# Designing a minibinder for a Thorarchaeota N-acetyltransferase domain

The target is an N-acetyltransferase domain-containing protein from Candidatus Thorarchaeota.

Target sequence: MIRRVQLNDIDDIMVIERQSFPIPWEYSIFLNICLHCGEKTSSKSKALFMDVMEKNGRVIGYAVWELDSSKSRGHILNLAIQQDERRRGNGRILLTHVINHLRSNGIRLCRLEVRESNIPARALYEGYGFIVSSKISEYYFDEDAIVYTLYL

Starting binder: MRTDEEVEEIVKELQEELKRLRELPPGSPDFVALQREIDDKIFSVMPDAEGDNAEAVSQLLRELLTR

This is the structural model for those sequences.
Amino acid sequence: MIRRVQLNDIDDIMVIERQSFPIPWEYSIFLNICLHCGEKTSSKSKALFMDVMEKNGRVIGYAVWELDSSKSRGHILNLAIQQDERRRGNGRILLTHVINHLRSNGIRLCRLEVRESNIPARALYEGYGFIVSSKISEYYFDEDAIVYTLYL
Amino acid sequence: MRTDEEVEEIVKELQEELKRLRELPPGSPDFVALQREIDDKIFSVMPDAEGDNAEAVSQLLRELLTR
Repeated sequence: MIRRVQLNDIDDIMVIERQSFPIPWEYSIFLNICLHCGEKTSSKSKALFMDVMEKNGRVIGYAVWELDSSKSRGHILNLAIQQDERRRGNGRILLTHVINHLRSNGIRLCRLEVRESNIPARALYEGYGFIVSSKISEYYFDEDAIVYTLYL
Repeated sequence: MRTDEEVEEIVKELQEELKRLRELPPGSPDFVALQREIDDKIFSVMPDAEGDNAEAVSQLLRELLTR
């Protein structure tokens, strides 16, 4: 089941974050996103969203994304699945959830960055239909980023 | 509610703070403290940012969240 994040999910999210990324986001980042997550104000074109994938009462994955309705663009900022739940299609399910949300809001393209060495994430995005659109030198502390684009 | 000029000044401050952050060892106490200060400031200014400022704040957030 995929649902909007709640404050009491952040501890489970932090466990997944630390096992998934070499330089994990800090707790305060997830807290701030959770507190500011959701609907755009009538005067703003941008919004942040964070949803969790729940299985058997436990958080097993999460996604964070931004949409910009004025530019018809989406940006995936984070997507992770608990180590034990990987290679079971859960990444594709969570990604589909994000893409469906972007489409329902009239978004025409989605972008993301991933470490060049993150072969599993790259395979997920390429298999979904994302294409390499550029490479950013030393975007990460110690590594280049591959920029992926999906046209919706 | 901040004016466009006030938001623009905060954006300039954030840009300089992010440059300093990139010079610190990731995960060090100084890095963590500065990162928390930056993320709190970004989220504080985000509701007030419009037009070019909103794009700049969005870019700063993406840059902060790079890992």

All structures and effects described here come from computational prediction, and none has been measured.

## Design 1: P26->S and R67->I

With P26->S and R67->I, computed binding goes down sharply. In the starting design, our first template, P26 rests against target I23 and F141, while R67 lies against target F21 and hydrogen-bonds to target R115 through its backbone. The variant cannot be placed reliably on the target, and either substitution could be responsible.

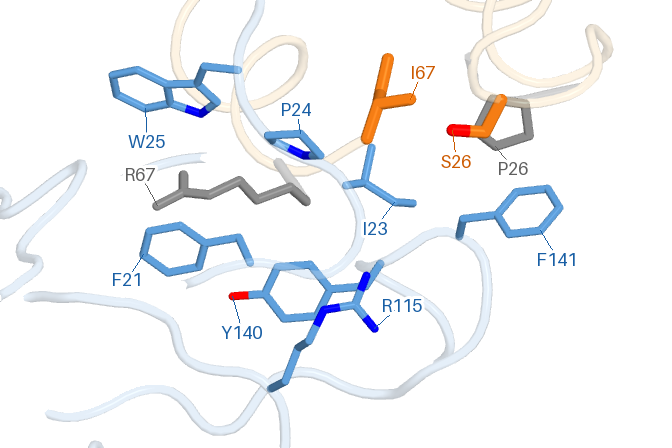
R67->I and P26->S, overlaid on the template's pose near target F21, I23, R115 and F141, with old side chains in gray, new ones in orange and target residues in blue. Only one of the repeated predictions is pictured each time, with dashes for its possible hydrogen bonds; a bond that most other predictions lack is treated as absent in the text.

## Design 2: F43->Y and A49->L

The pair F43->Y and A49->L is predicted to impair binding. On the binder's second helix, F43 contacts target N32, I33, H36 and L48. Tyrosine keeps only N32 and H36, suggesting that its hydroxyl fits poorly beside the two nonpolar residues. The new loop leucine only grazes the target.

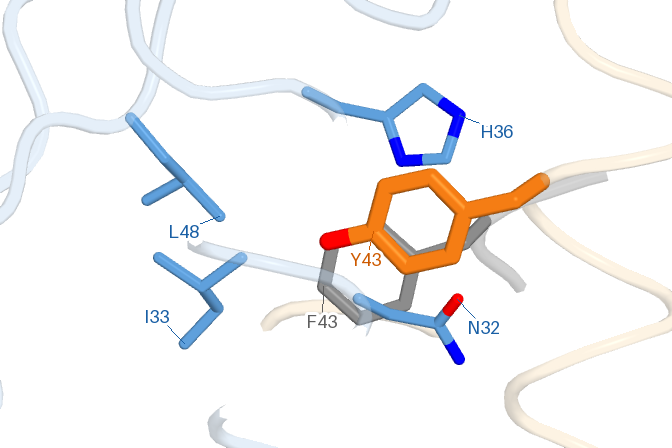
F43->Y beside target N32, I33, H36 and L48.

## Design 3: P47->Y and R67->V

Predicted binding is reduced by P47->Y with R67->V. The tyrosine gains contacts with target H36, E39, K40 and T41, but the short valine gives up arginine's contacts with target F21 and R115. The loss at the binder's C-terminus may outweigh the gain.

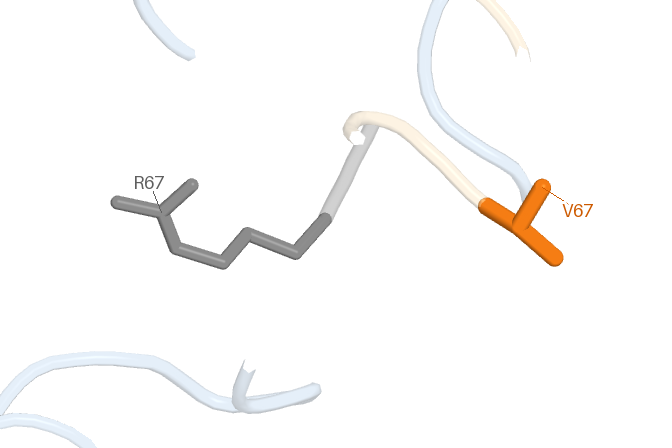
R67->V, with the old binder overlaid on the new pose and no target residue close enough to draw.

## Design 4: R22->E and Q35->H

Combining R22->E with Q35->H lowers computed binding substantially. In the template, R22 on the first helix brushes target E138 and Y139, and Q35 leans on target I29. A glutamate could be repelled by target E138, but the variant has no dependable pose to check this against.

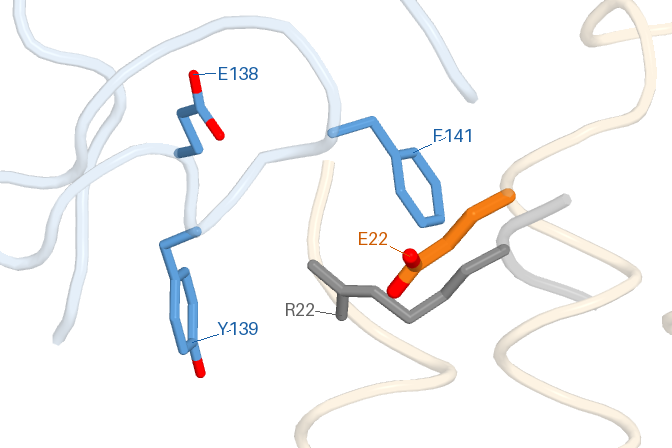
R22->E near target E138, Y139 and F141.

## Design 5: A49->L and L65->W

A49->L and L65->W are predicted to impair binding severely. Tryptophan, at the end of the third helix, keeps leucine's contacts with target W25 and I29 and adds I33 and L77. However, binder P26 loses target I23, and binder D39 loses its hydrogen bond to target N32. The bulky ring may disturb the wider fit, though A49->L could also contribute.

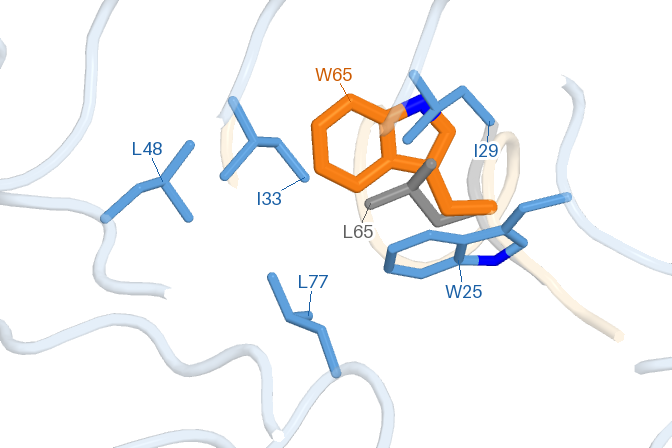
L65->W among target W25, I29, I33, L48 and L77.

## Design 6: D39->S and S58->D

With D39->S and S58->D, computed binding goes up. Serine keeps the hydrogen bond to target N32 while dropping contacts with S28 and I29. On the third helix, D58 trades serine's contacts with target K46 and E66 for hydrogen bonds to the target's T41–S43 loop. A carboxylate can accept several bonds from hydroxyls and backbone amides, which plausibly suits this loop. Both substitutions enter the template.

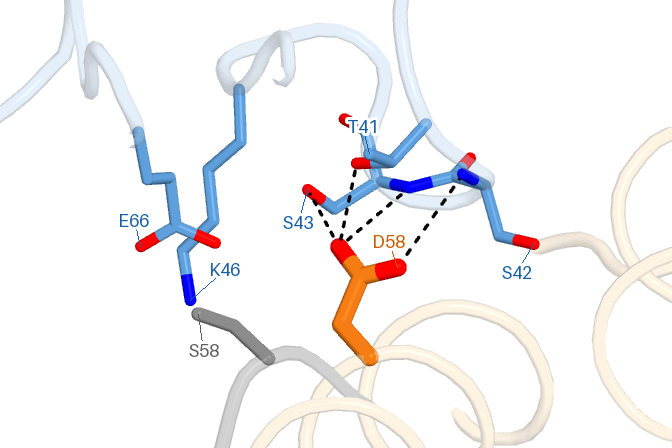
S58->D beside target T41, S42, S43, K46 and E66.

## Design 7: R22->W, R36->S, A54->T and R67->V

Predicted binding is reduced when R22->W, R36->S, A54->T and R67->V come together. In the current template, R36 forms a salt bridge with target E26. R67 forms another with target E17, hydrogen-bonds to N78 and lies against F21 and W25. Both bridges disappear, and W22's new contact with target F141 apparently cannot compensate. T54 touches target S42 as alanine did.

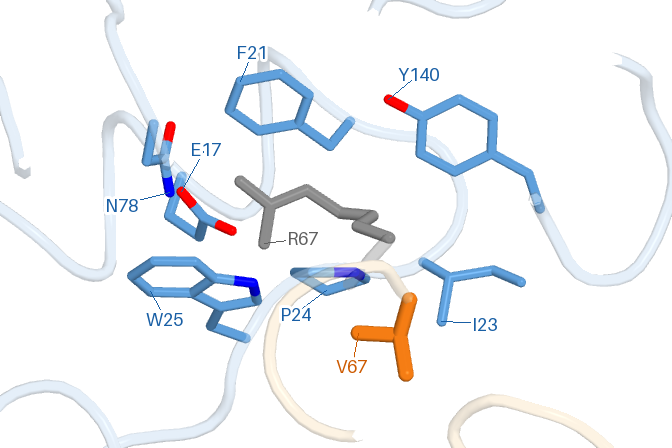
R67->V near target E17, F21, W25 and N78.

## Design 8: R36->H, A49->N, L65->S and R67->F

Computed binding goes down steeply with R36->H, A49->N, L65->S and R67->F. H36 still touches target E26 and S28, but without a salt bridge. S65 retains its contacts with target W25, and N49 hardly engages. F67 settles against target I23 and F141, yet a phenyl ring cannot reproduce arginine's bonds to target E17 and N78. The missing charges are a likely part of the cost.

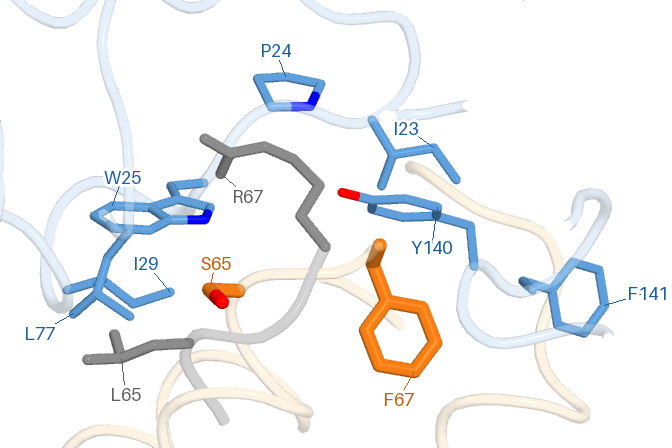
R67->F and L65->S near target I23, W25 and F141.

## Design 9: L65->K and R67->G

L65->K plus R67->G is predicted to impair binding. The binder shifts, and K65 meets target L77 and Y140, abandoning leucine's backbone hydrogen bond to target W25. Glycine has no side chain to replace arginine's interactions. Together these losses suggest that the C-terminal residues help position the whole binder.

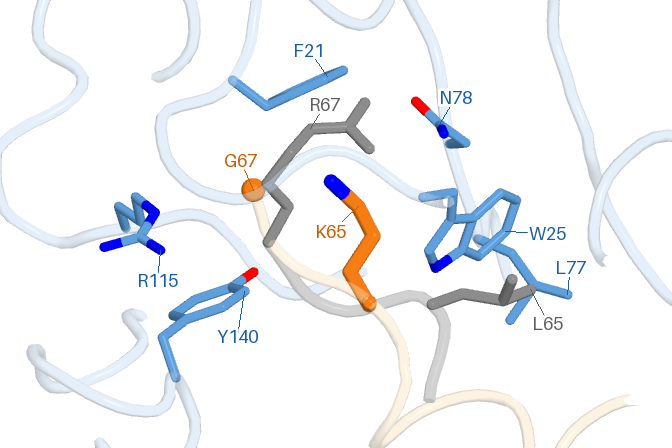
R67->G and L65->K near target F21, W25, L77 and Y140, with the old binder overlaid on the new pose.

## Design 10: F31->M, Q35->H, F43->S and E55->Y

Predicted binding is greatly reduced by F31->M, Q35->H, F43->S and E55->Y. The template's F31 contacts target I23, Q35 contacts target E26 and I29, and F43 contacts target N32 and H36, while E55 is peripheral. Changing three contacts on one helix may remove too much support, but no trustworthy pose emerges to show which matters.

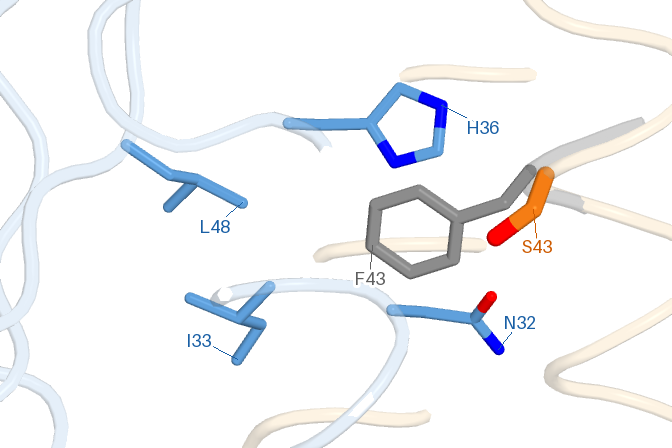
F43->S, overlaid on the template's pose beside target N32, I33, H36 and L48.

## Design 11: K12->A, L61->F, R62->H and T66->I

K12->A, L61->F, R62->H and T66->I are predicted to improve binding. Where L61 only skimmed target L48, the larger F61 sits against both I33 and L48. H62 gives up arginine's contact with target H75 but hydrogen-bonds to target E66 and removes a positive charge near target K46, which now forms a salt bridge with binder D58.

I66 exchanges a hydrogen bond to target Y139 for nonpolar contact with both Y139 and Y140. Position 12 has no lasting target contact. Better packing and charge balance are plausible explanations, and all four substitutions join the template.

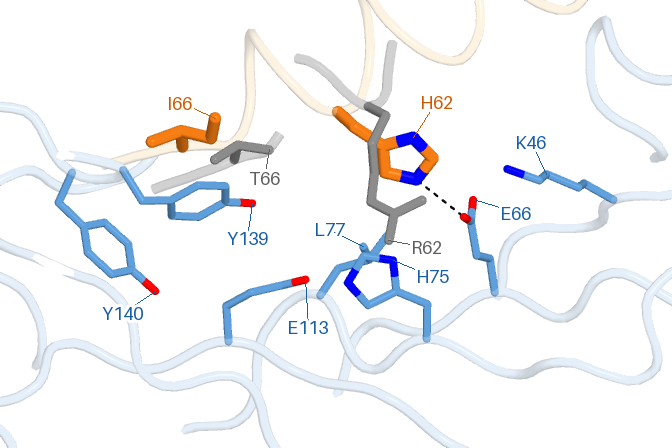
R62->H and T66->I near target K46, E66, H75, Y139 and Y140.

## Design 12: M46->Y and V57->H

With M46->Y and V57->H, computed binding goes down markedly. Neither original residue holds a consistent target contact in this template. Y46 reaches target H36 and K44, and H57 grazes K44, while binder F61 loses target I33. Crowding is possible, but the contacts do not clearly explain so large a drop.

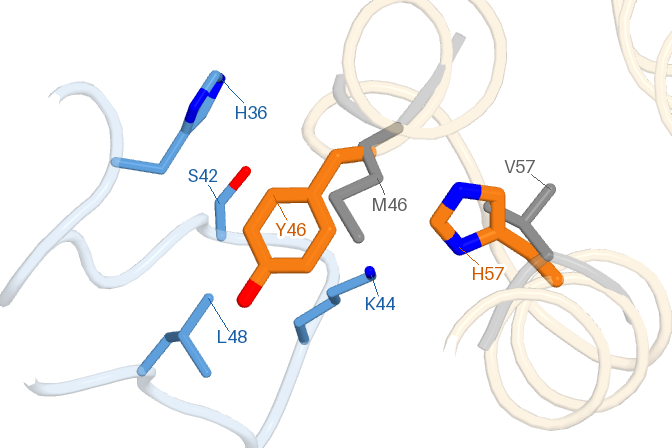
M46->Y and V57->H near target H36, S42, K44 and L48.

## Design 13: S39->N, F61->L, H62->R and I66->T

Predicted binding is much reduced by S39->N, F61->L, H62->R and I66->T. The last three undo substitutions from design 11. L61 loses target I33, T66 loses target Y140, and R62 brings positive charge back beside target K46, albeit with a salt bridge to target E66. This supports the trio's value, although N39 also swaps target N32 for S28 and I29 and may share the blame.

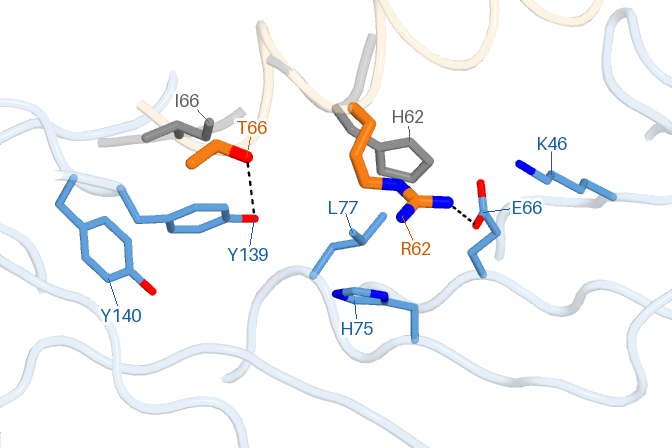
H62->R and I66->T near target K46, E66, Y139 and Y140.

## Design 14: D40->N, P47->E, A54->Y and L65->Y

The set D40->N, P47->E, A54->Y and L65->Y is predicted to impair binding heavily. N40 preserves the hydrogen bond to target N32, E47 brushes target H36, and Y54 meets target K44. Y65 gains a hydrogen bond to target H75 but loses I29, while binder F61 loses target I33. As in design 5, an aromatic ring at position 65 may be too bulky.

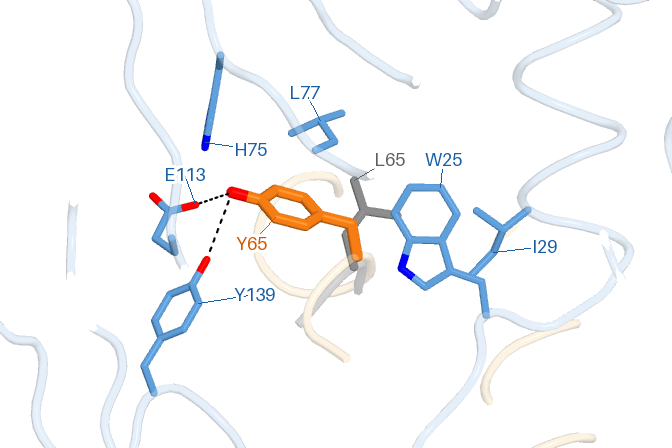
L65->Y among target W25, I29, H75 and L77.

## Design 15: F43->N and R67->L

F43->N and R67->L send computed binding far down. Of F43's four target partners, asparagine retains only N32. Leucine loses R67's whole network with target E17, F21, I23, P24, W25, N78 and R115. The binder shifts, as might be expected when two apparent anchors go at once.

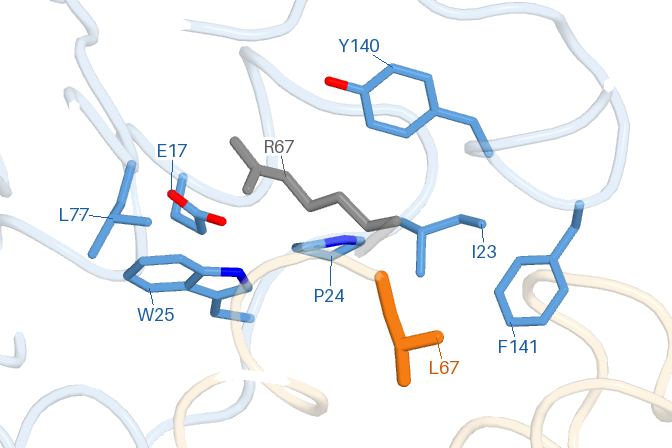
R67->L near target E17, I23, W25 and F141.

## Design 16: E17->M and D40->N

Predicted binding is improved by E17->M with D40->N. The binder's position 17 makes no stable target contact before or after. N40 hydrogen-bonds to target N32 just as aspartate did, and binder S39 gains a bond to target S28. Shedding two negative charges may help, but the contacts explain little of the gain. Both substitutions are carried into the template.

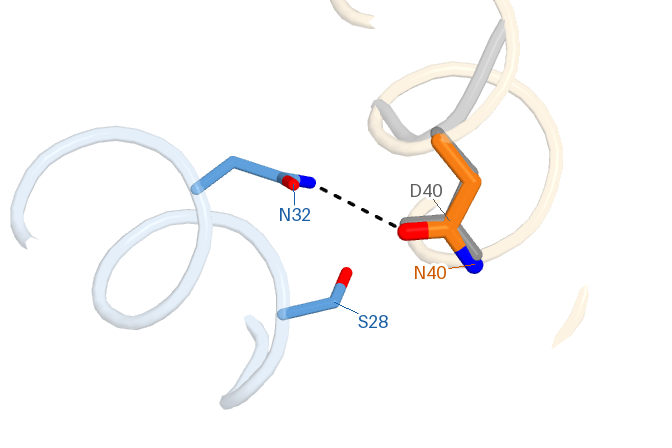
D40->N beside target S28 and N32.

## Design 17: F43->Y and V57->K

Computed binding goes down sharply with F43->Y and V57->K. As in design 2, tyrosine keeps target N32 and H36 but loses L48. K57, like valine, only skirts target S42, and neighboring binder D58 loses its packing against target K46. The repeated pattern argues against a hydroxyl at position 43, though neither design tests it alone.

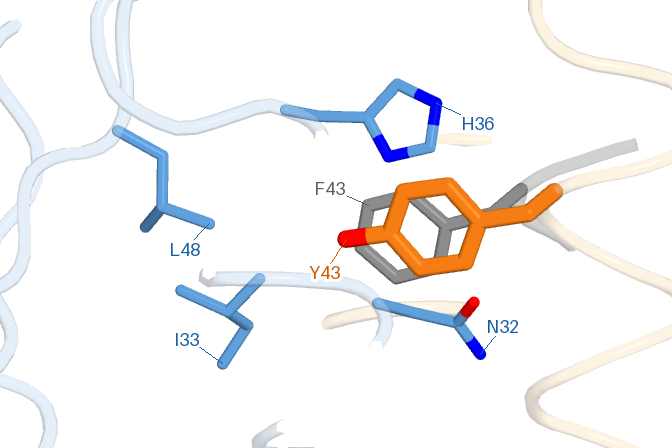
F43->Y next to target N32, I33, H36 and L48.

## The final design

Design 16 is the best overall, with a confidently modelled interface and predicted binding far above the start. It carries K12->A, E17->M, D39->S, D40->N, S58->D, L61->F, R62->H and T66->I.

Final binder: MRTDEEVEEIVAELQEMLKRLRELPPGSPDFVALQREISNKIFSVMPDAEGDNAEAVDQLFHELLIR

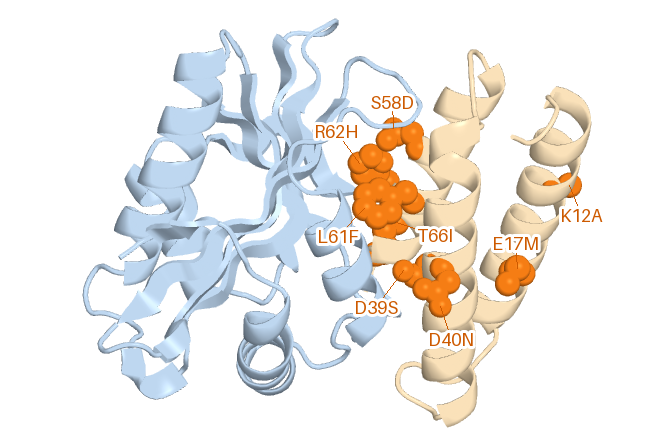
The final complex, with the target in pale blue, the binder in pale orange and side chains that differ from the start as orange spheres.

## What this target wants from a binder

Substitutions always came in groups, so preferences at individual positions are inferences. The predictions favor arginine at binder position 67, where it combines a salt bridge to target E17, a hydrogen bond to N78 and packing against F21, I23, P24 and W25. Every design replacing it loses predicted binding.

They also favor well-fitted nonpolar side chains: binder F43 and F61 over the target surface around I33, H36 and L48, L65 against target W25 and L77, and I66 against target Y139 and Y140. Binder P26 and F31 cover target I23.

Among polar positions, the favored pattern is binder R36 paired with target E26, neutral S39 and N40 bonding to target N32, D58 beside target K46, and H62 bonding to target E66.

The predictions discourage polar replacements at 43, including tyrosine, large rings at 65, and a return to arginine at 62 near target K46. Extra contacts alone are a poor guide, since bulkier residues repeatedly touch more of the target while computed binding falls.